# Designing a minibinder against a NifU N-terminal domain

A cysteine, with its reactive sulfur, sits in a loop at the edge of this binding site, beside a helix bearing both hydrophobic and polar side chains. The target is the NIF system FeS cluster assembly NifU N-terminal domain-containing protein from a Gammaproteobacteria bacterium, and the binder is a helical miniprotein of 67 residues. All structures and outcomes here come from computation, not experiment.

Target sequence: MEKLYQTTILEHGQRPHNFGKPQTVFISREGFNHLCGDKISLYSSKNKSNLYLMFESVGCVICKASASLMTITINESSIEKAINTIDDIMNGIKNGNIDLDVFSEDVTCLNQIVNYPSRINCALLPWKTAKDLIEDLKYD

Starting binder: SKERRVMGALKKEVARAKAAGDPDEERIAQILLDVLEKGELPPDFSPADQAAQRRVLERVYTAVDAQ

Modelled complex:
């Protein structure tokens, strides 16, 4: 079996999409995983009509790769669509069943994490943090 | 495939690091190659090794981009 998802994790960890703090920050949120020490900072830019997130992180390759995959999955989405996608992907990470017919093979690499239970929270952290940020945007 | 290109670049990286006398980069490149060959999840390297990992992978993906 070709193991495409390992190279996807390495690539997104090494060359994360949307990595960095934008020049103008509209709203930000931090997330922290006390068990492994992962930290993520999410930043929303000025584009209020559609979601556009950038991030910084300190910690493991899984957290960084998951954050990169999260941004490319939900950026340019409406707030409502992004919430639904986050909930779907978080359930999919926990159960190993992110829908291959709905989502790209890039983000579906996170289906592998179910086989590594100690890494599930590393993979979930960016998505949980994004949900928190989006809830802040809804009450802005 | 992208996986084959990444593994090929890692093999070259092992050889480069050995010739350069850089045992940390050689070991890390070999670990990453072994992990990909076995289909295992990439390991978390120690903070001391993470800088070498970033240098190794940057050369790997630069080489892959040039193909």

Every substitution is made in the binder, on the best design so far.

## Trial 1

For P to W at position 42 with Q to E at position 50, the model expects binding to fall. In the binder's loop, P42 lies against target Q6, I9 and L10, while Q50 on helix 3 has no lasting partner. The variant cannot be placed reliably, so the cause is unclear, and the starting design stays.

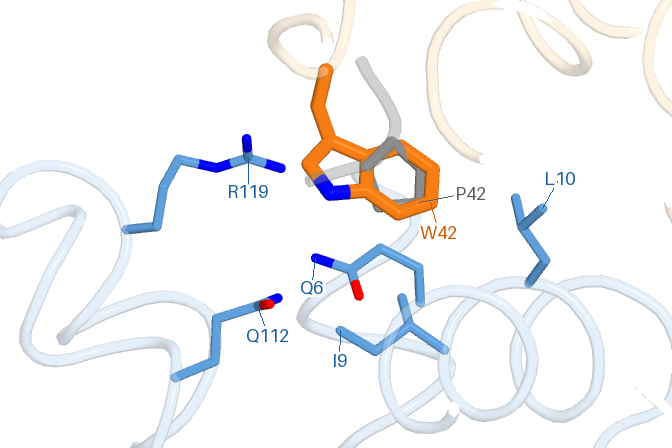
P to W at position 42, overlaid on the earlier pose near target Q6, I9 and L10, with the old side chain gray, the new one orange and target residues blue. Throughout, dashed lines are the polar contacts of just the one model drawn; some don't hold up in repeat predictions, and the text doesn't count them.

## Trial 2

If P to W at position 42 is applied with Y to F at position 61, binding is predicted to go up. W42 keeps the proline's partners, extends to target V61, I62 and Y116, and hydrogen-bonds through its backbone to target R119. Binder F61 gives up the tyrosine's bonds to the backbone of target T7 and E11, but rests on target L10, E11, Q14 and R15. The large indole plausibly fills a hydrophobic patch better, though neither change is isolated. Both carry forward.

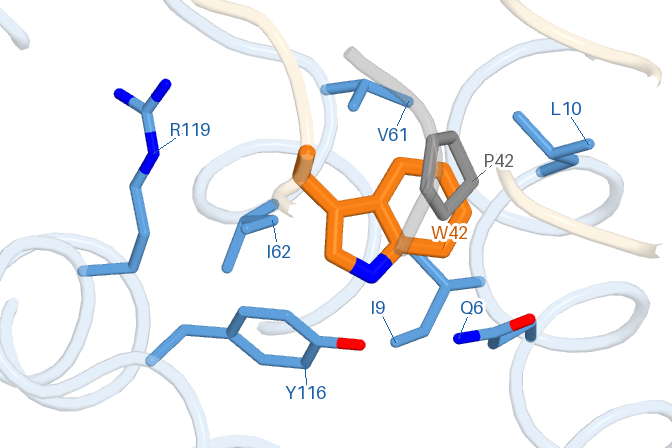
P to W at position 42, among target I9, L10, V61, I62 and Y116.

## Trial 3

What L to K at position 57 and F to R at position 61 do to predicted binding is reduce it sharply. On helix 3, L57 leans on target Q14, and F61 covers the neighboring stretch from L10 to R15. No dependable pose emerges, but placing positive charges on this packed face is a likely cost.

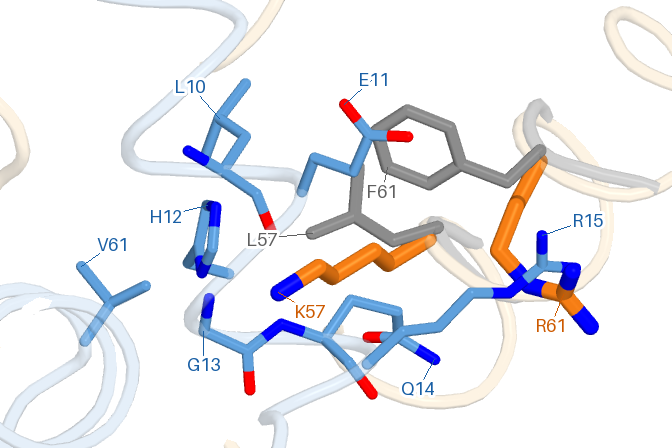
L to K at position 57 and F to R at position 61, overlaid on the earlier pose near target L10, Q14 and R15.

## Trial 4

For F to R at position 61 alone, the model expects binding to fall steeply. The pose is again uncertain, so this substitution is enough to unsettle the complex. Arginine could in principle pair with target E11, but it probably covers target L10 poorly and brings like charge toward target R15.

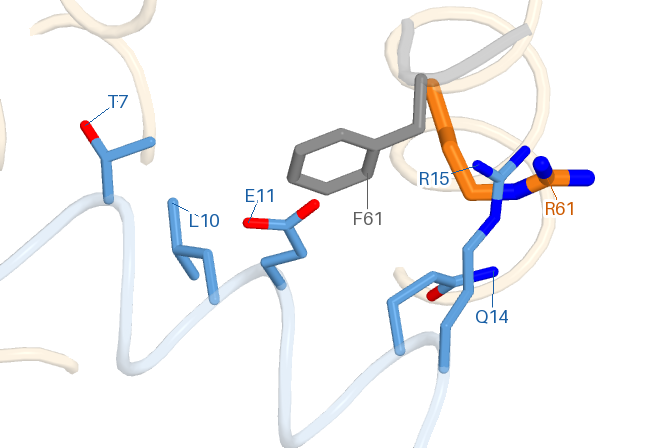
F to R at position 61, overlaid on the earlier pose near target L10, E11 and R15.

## Trial 5

If K to N at position 2 and E to D at position 40 are applied, predicted binding goes down. K2, on helix 1, forms a salt bridge with target E11 that neutral asparagine cannot make. E40, in the loop, bonds to target Y116 through its backbone. The lost charge pair is a reasonable suspect, though the variant's placement is unresolved.

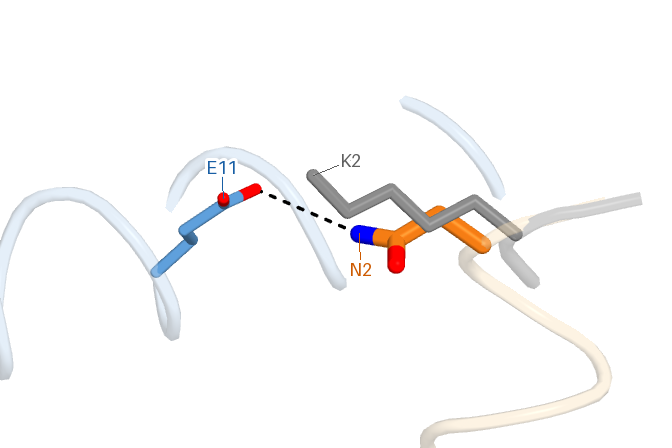
K to N at position 2, with target E11.

## Trial 6

What W to N at position 42 and T to E at position 62 do to predicted binding is weaken it. N42 holds none of the tryptophan's contacts, including those with target I9, L10, V61 and I62. Position 62, on helix 3, only grazes target R15 with either side chain. This suggests that the loss comes mainly from uncovering the hydrophobic patch.

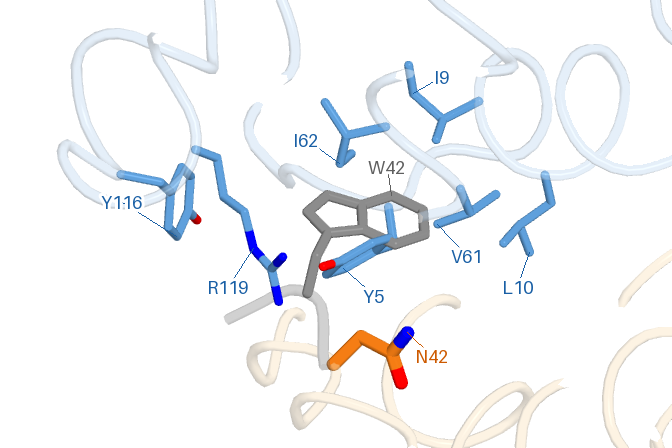
W to N at position 42, near target I9, L10, V61 and I62.

## Trial 7

For R to L at position 54, the model expects binding to fall. R54, on helix 3, bonds to target Q14 through its backbone, which leucine could also do, so that contact does not explain the result. The new pose is doubtful; a nonpolar side chain may simply suit these polar surroundings badly.

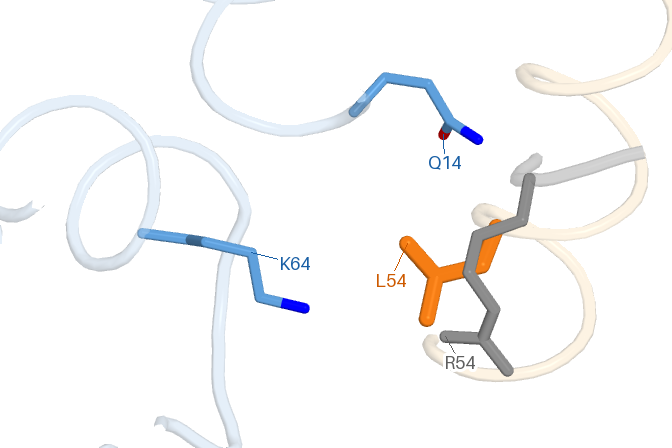
R to L at position 54, beside target Q14 and K64.

## Trial 8

If L to Y at position 57 and D to V at position 65 are applied, binding is predicted to drop a long way. Valine cannot keep the salt bridge from D65 to target R15, and tyrosine may crowd the place where L57 meets target Q14. Without a trustworthy pose, either could be responsible.

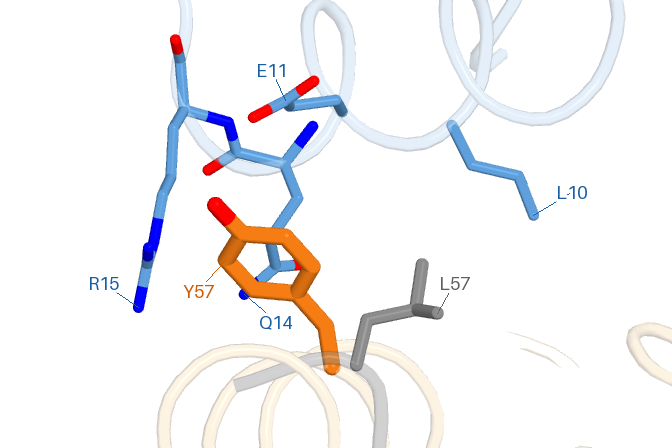
L to Y at position 57, overlaid on the earlier pose near target L10 and Q14.

## Trial 9

What V to S at position 35 and L to F at position 36 do to predicted binding is improve it. On helix 2, V35 only brushes target Q6, whereas S35 hydrogen-bonds to it through the backbone. F36 keeps the leucine's contacts with target Q6 and L10 and adds T7, while W42 leaves target Y116. The pair may seat helix 2 more closely against the target helix, and both are kept.

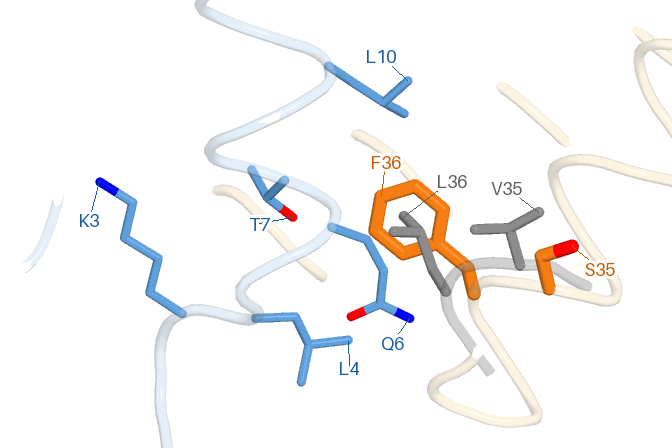
V to S at position 35 and L to F at position 36, against target Q6, T7 and L10.

## Trial 10

For P to L at position 43 with F to W at position 61, the model expects binding to fall sharply. P43 makes only glancing contact with target R119, but may stiffen the binder's loop. Tryptophan may be too bulky where F61 meets target L10, E11 and Q14. Both ideas are tentative, since the model settles on no clear pose.

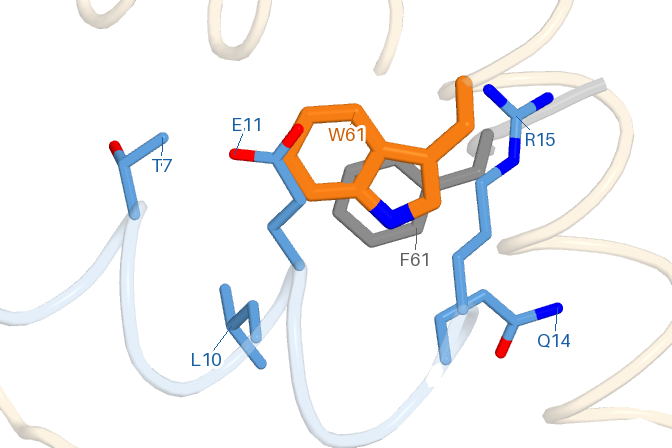
F to W at position 61, near target L10, E11 and Q14.

## Trial 11

If K to E at position 2 and F to L at position 36 are applied, predicted binding goes far down. Glutamate replaces the salt-bridge partner of target E11 with a like charge, and leucine withdraws the ring from target Q6, T7 and L10. Earlier designs accommodate L36, so charge reversal seems the likelier cause, although the pose is unreliable.

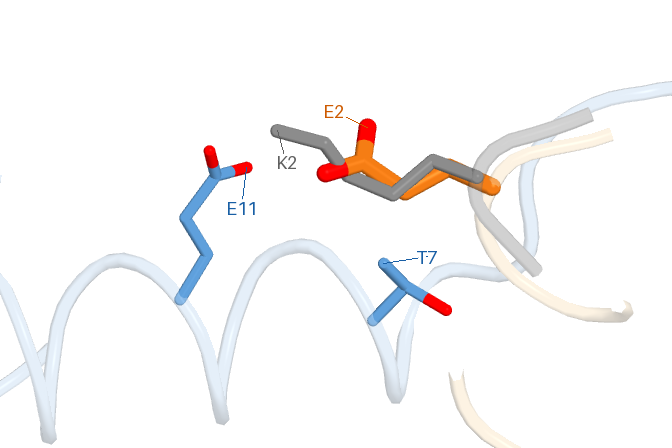
K to E at position 2, overlaid on the earlier pose near target T7 and E11.

## Trial 12

What L to E at position 57 does to predicted binding is reduce it greatly. L57 now packs against target L10 and Q14. The variant has no convincing placement, but burying a carboxylate against a leucine would cost hydration with little in return.

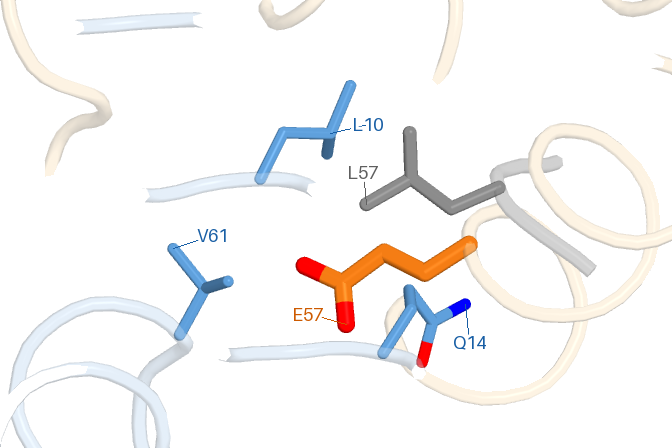
L to E at position 57, near target L10, Q14 and V61.

## Trial 13

For Q to E at position 50 with Q to M at position 53, the model expects binding to rise. On helix 3, Q50 has come to touch target C60, a contact E50 does not keep. M53 lies on target V61 as the glutamine did, and binder T62 gains a hydrogen bond to target R15. Methionine is plausibly a better partner for valine, though its share is not isolated. Both substitutions carry forward.

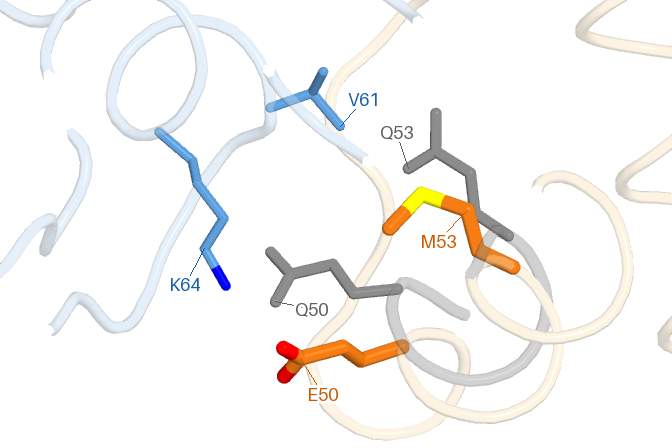
Q to E at position 50 and Q to M at position 53, with the old binder overlaid on the new pose near target V61 and K64.

## Trial 14

If R to S at position 54 is applied, binding is predicted to go up. R54 hydrogen-bonds to target G13 and Q14, but presses its positive charge close to target K64. S54 drops the G13 bond, keeps both side-chain and backbone bonds to Q14, and avoids K64. Serine appears to relieve repulsion while retaining polarity that the leucine of trial 7 lacks. It is kept.

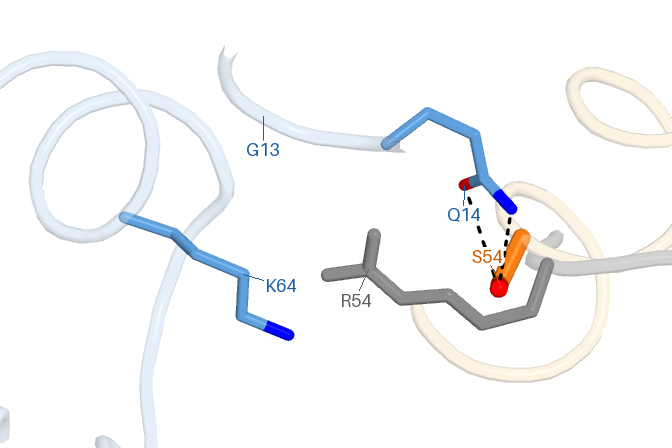
R to S at position 54, with target G13, Q14 and K64.

## Trial 15

What E to R at position 3 and L to M at position 41 do to predicted binding is essentially nothing. R3, on helix 1, loses target L4 and sits near the like-charged target K3. In the loop, M41 trades target M1 for Y5 and I113 while keeping I62, Y116 and R119. Gains and losses may cancel, and neither substitution is retained.

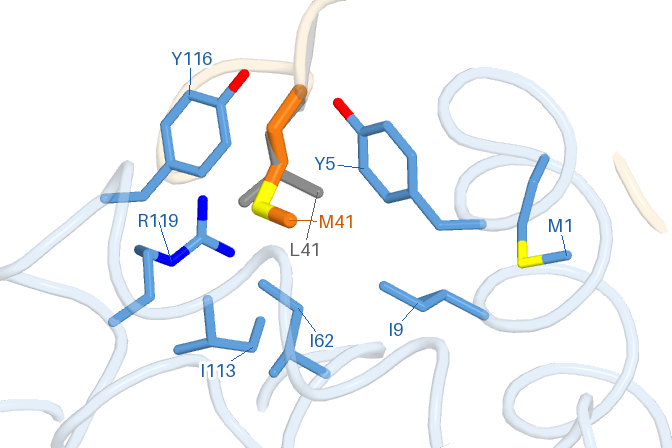
L to M at position 41, among target M1, Y5, I62, I113 and Y116.

## Trial 16

For E to S at position 40, the model expects binding to fall. Both residues make the same backbone bond to target Q6, so the local contact offers no explanation. Elsewhere, binder G39 exchanges its backbone pairing with target M1 for a bond to target Y5, and binder M7 and F36 leave target K3. Similar shifts accompany no decline in trial 15, so the cause remains open.

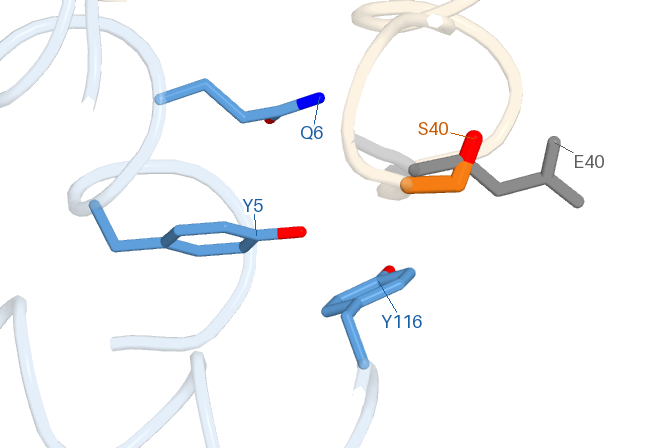
E to S at position 40, near target Y5, Q6 and Y116.

## Trial 17

If L to F at position 41 is applied, predicted binding goes down. F41 stays on target Y116, but leaves M1, I62 and R119 for Q6, Q112 and I113. The rigid ring may be unable to settle where leucine and flexible methionine both reach target I62 and R119.

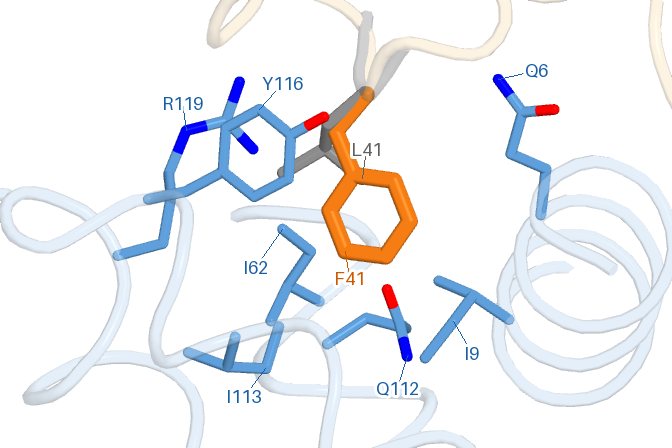
L to F at position 41, among target Q6, I62, Q112, I113 and Y116.

## The final design

The best design overall comes from trial 14. It carries S35, F36, W42, E50, M53, S54 and F61, has a confidently modelled interface, and is predicted to bind far better than the start.

Final binder: SKERRVMGALKKEVARAKAAGDPDEERIAQILLDSFEKGELWPDFSPADEAAMSRVLERVFTAVDAQ

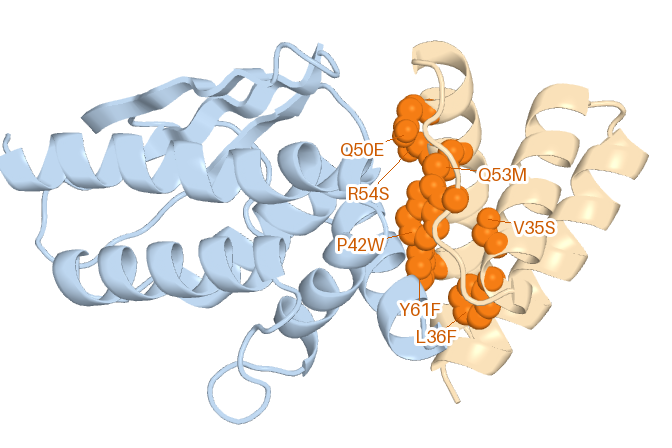
The whole final complex, with the target pale blue, the binder pale orange and side chains that differ from the start as orange spheres.

## What this target wants

The predictions favor a hydrophobic center on the binder. A large aromatic at position 42 covers target I9, L10 and V61, with leucine at 57 and phenylalanine at 61 over target L10 and Q14. Around these, they favor leucine or perhaps methionine at 41 against target I62 and Y116, methionine at 53 against target V61, and the pair S35 and F36 by target Q6. Support for several of these comes only from paired substitutions.

At the rim, the favored design matches charges: binder K2 meets target E11, D44 meets target R119, and E58 and D65 meet target R15. Position 54 does best with a small polar side chain that bonds to target Q14, and position 40 does better with glutamate than serine.

The predictions argue against glutamate at 57, arginine at 61, phenylalanine at 41, and leucine or arginine at 54. Less directly, they discourage shrinking W42, enlarging L57 or F61, and giving up the salt bridges at positions 2 and 65.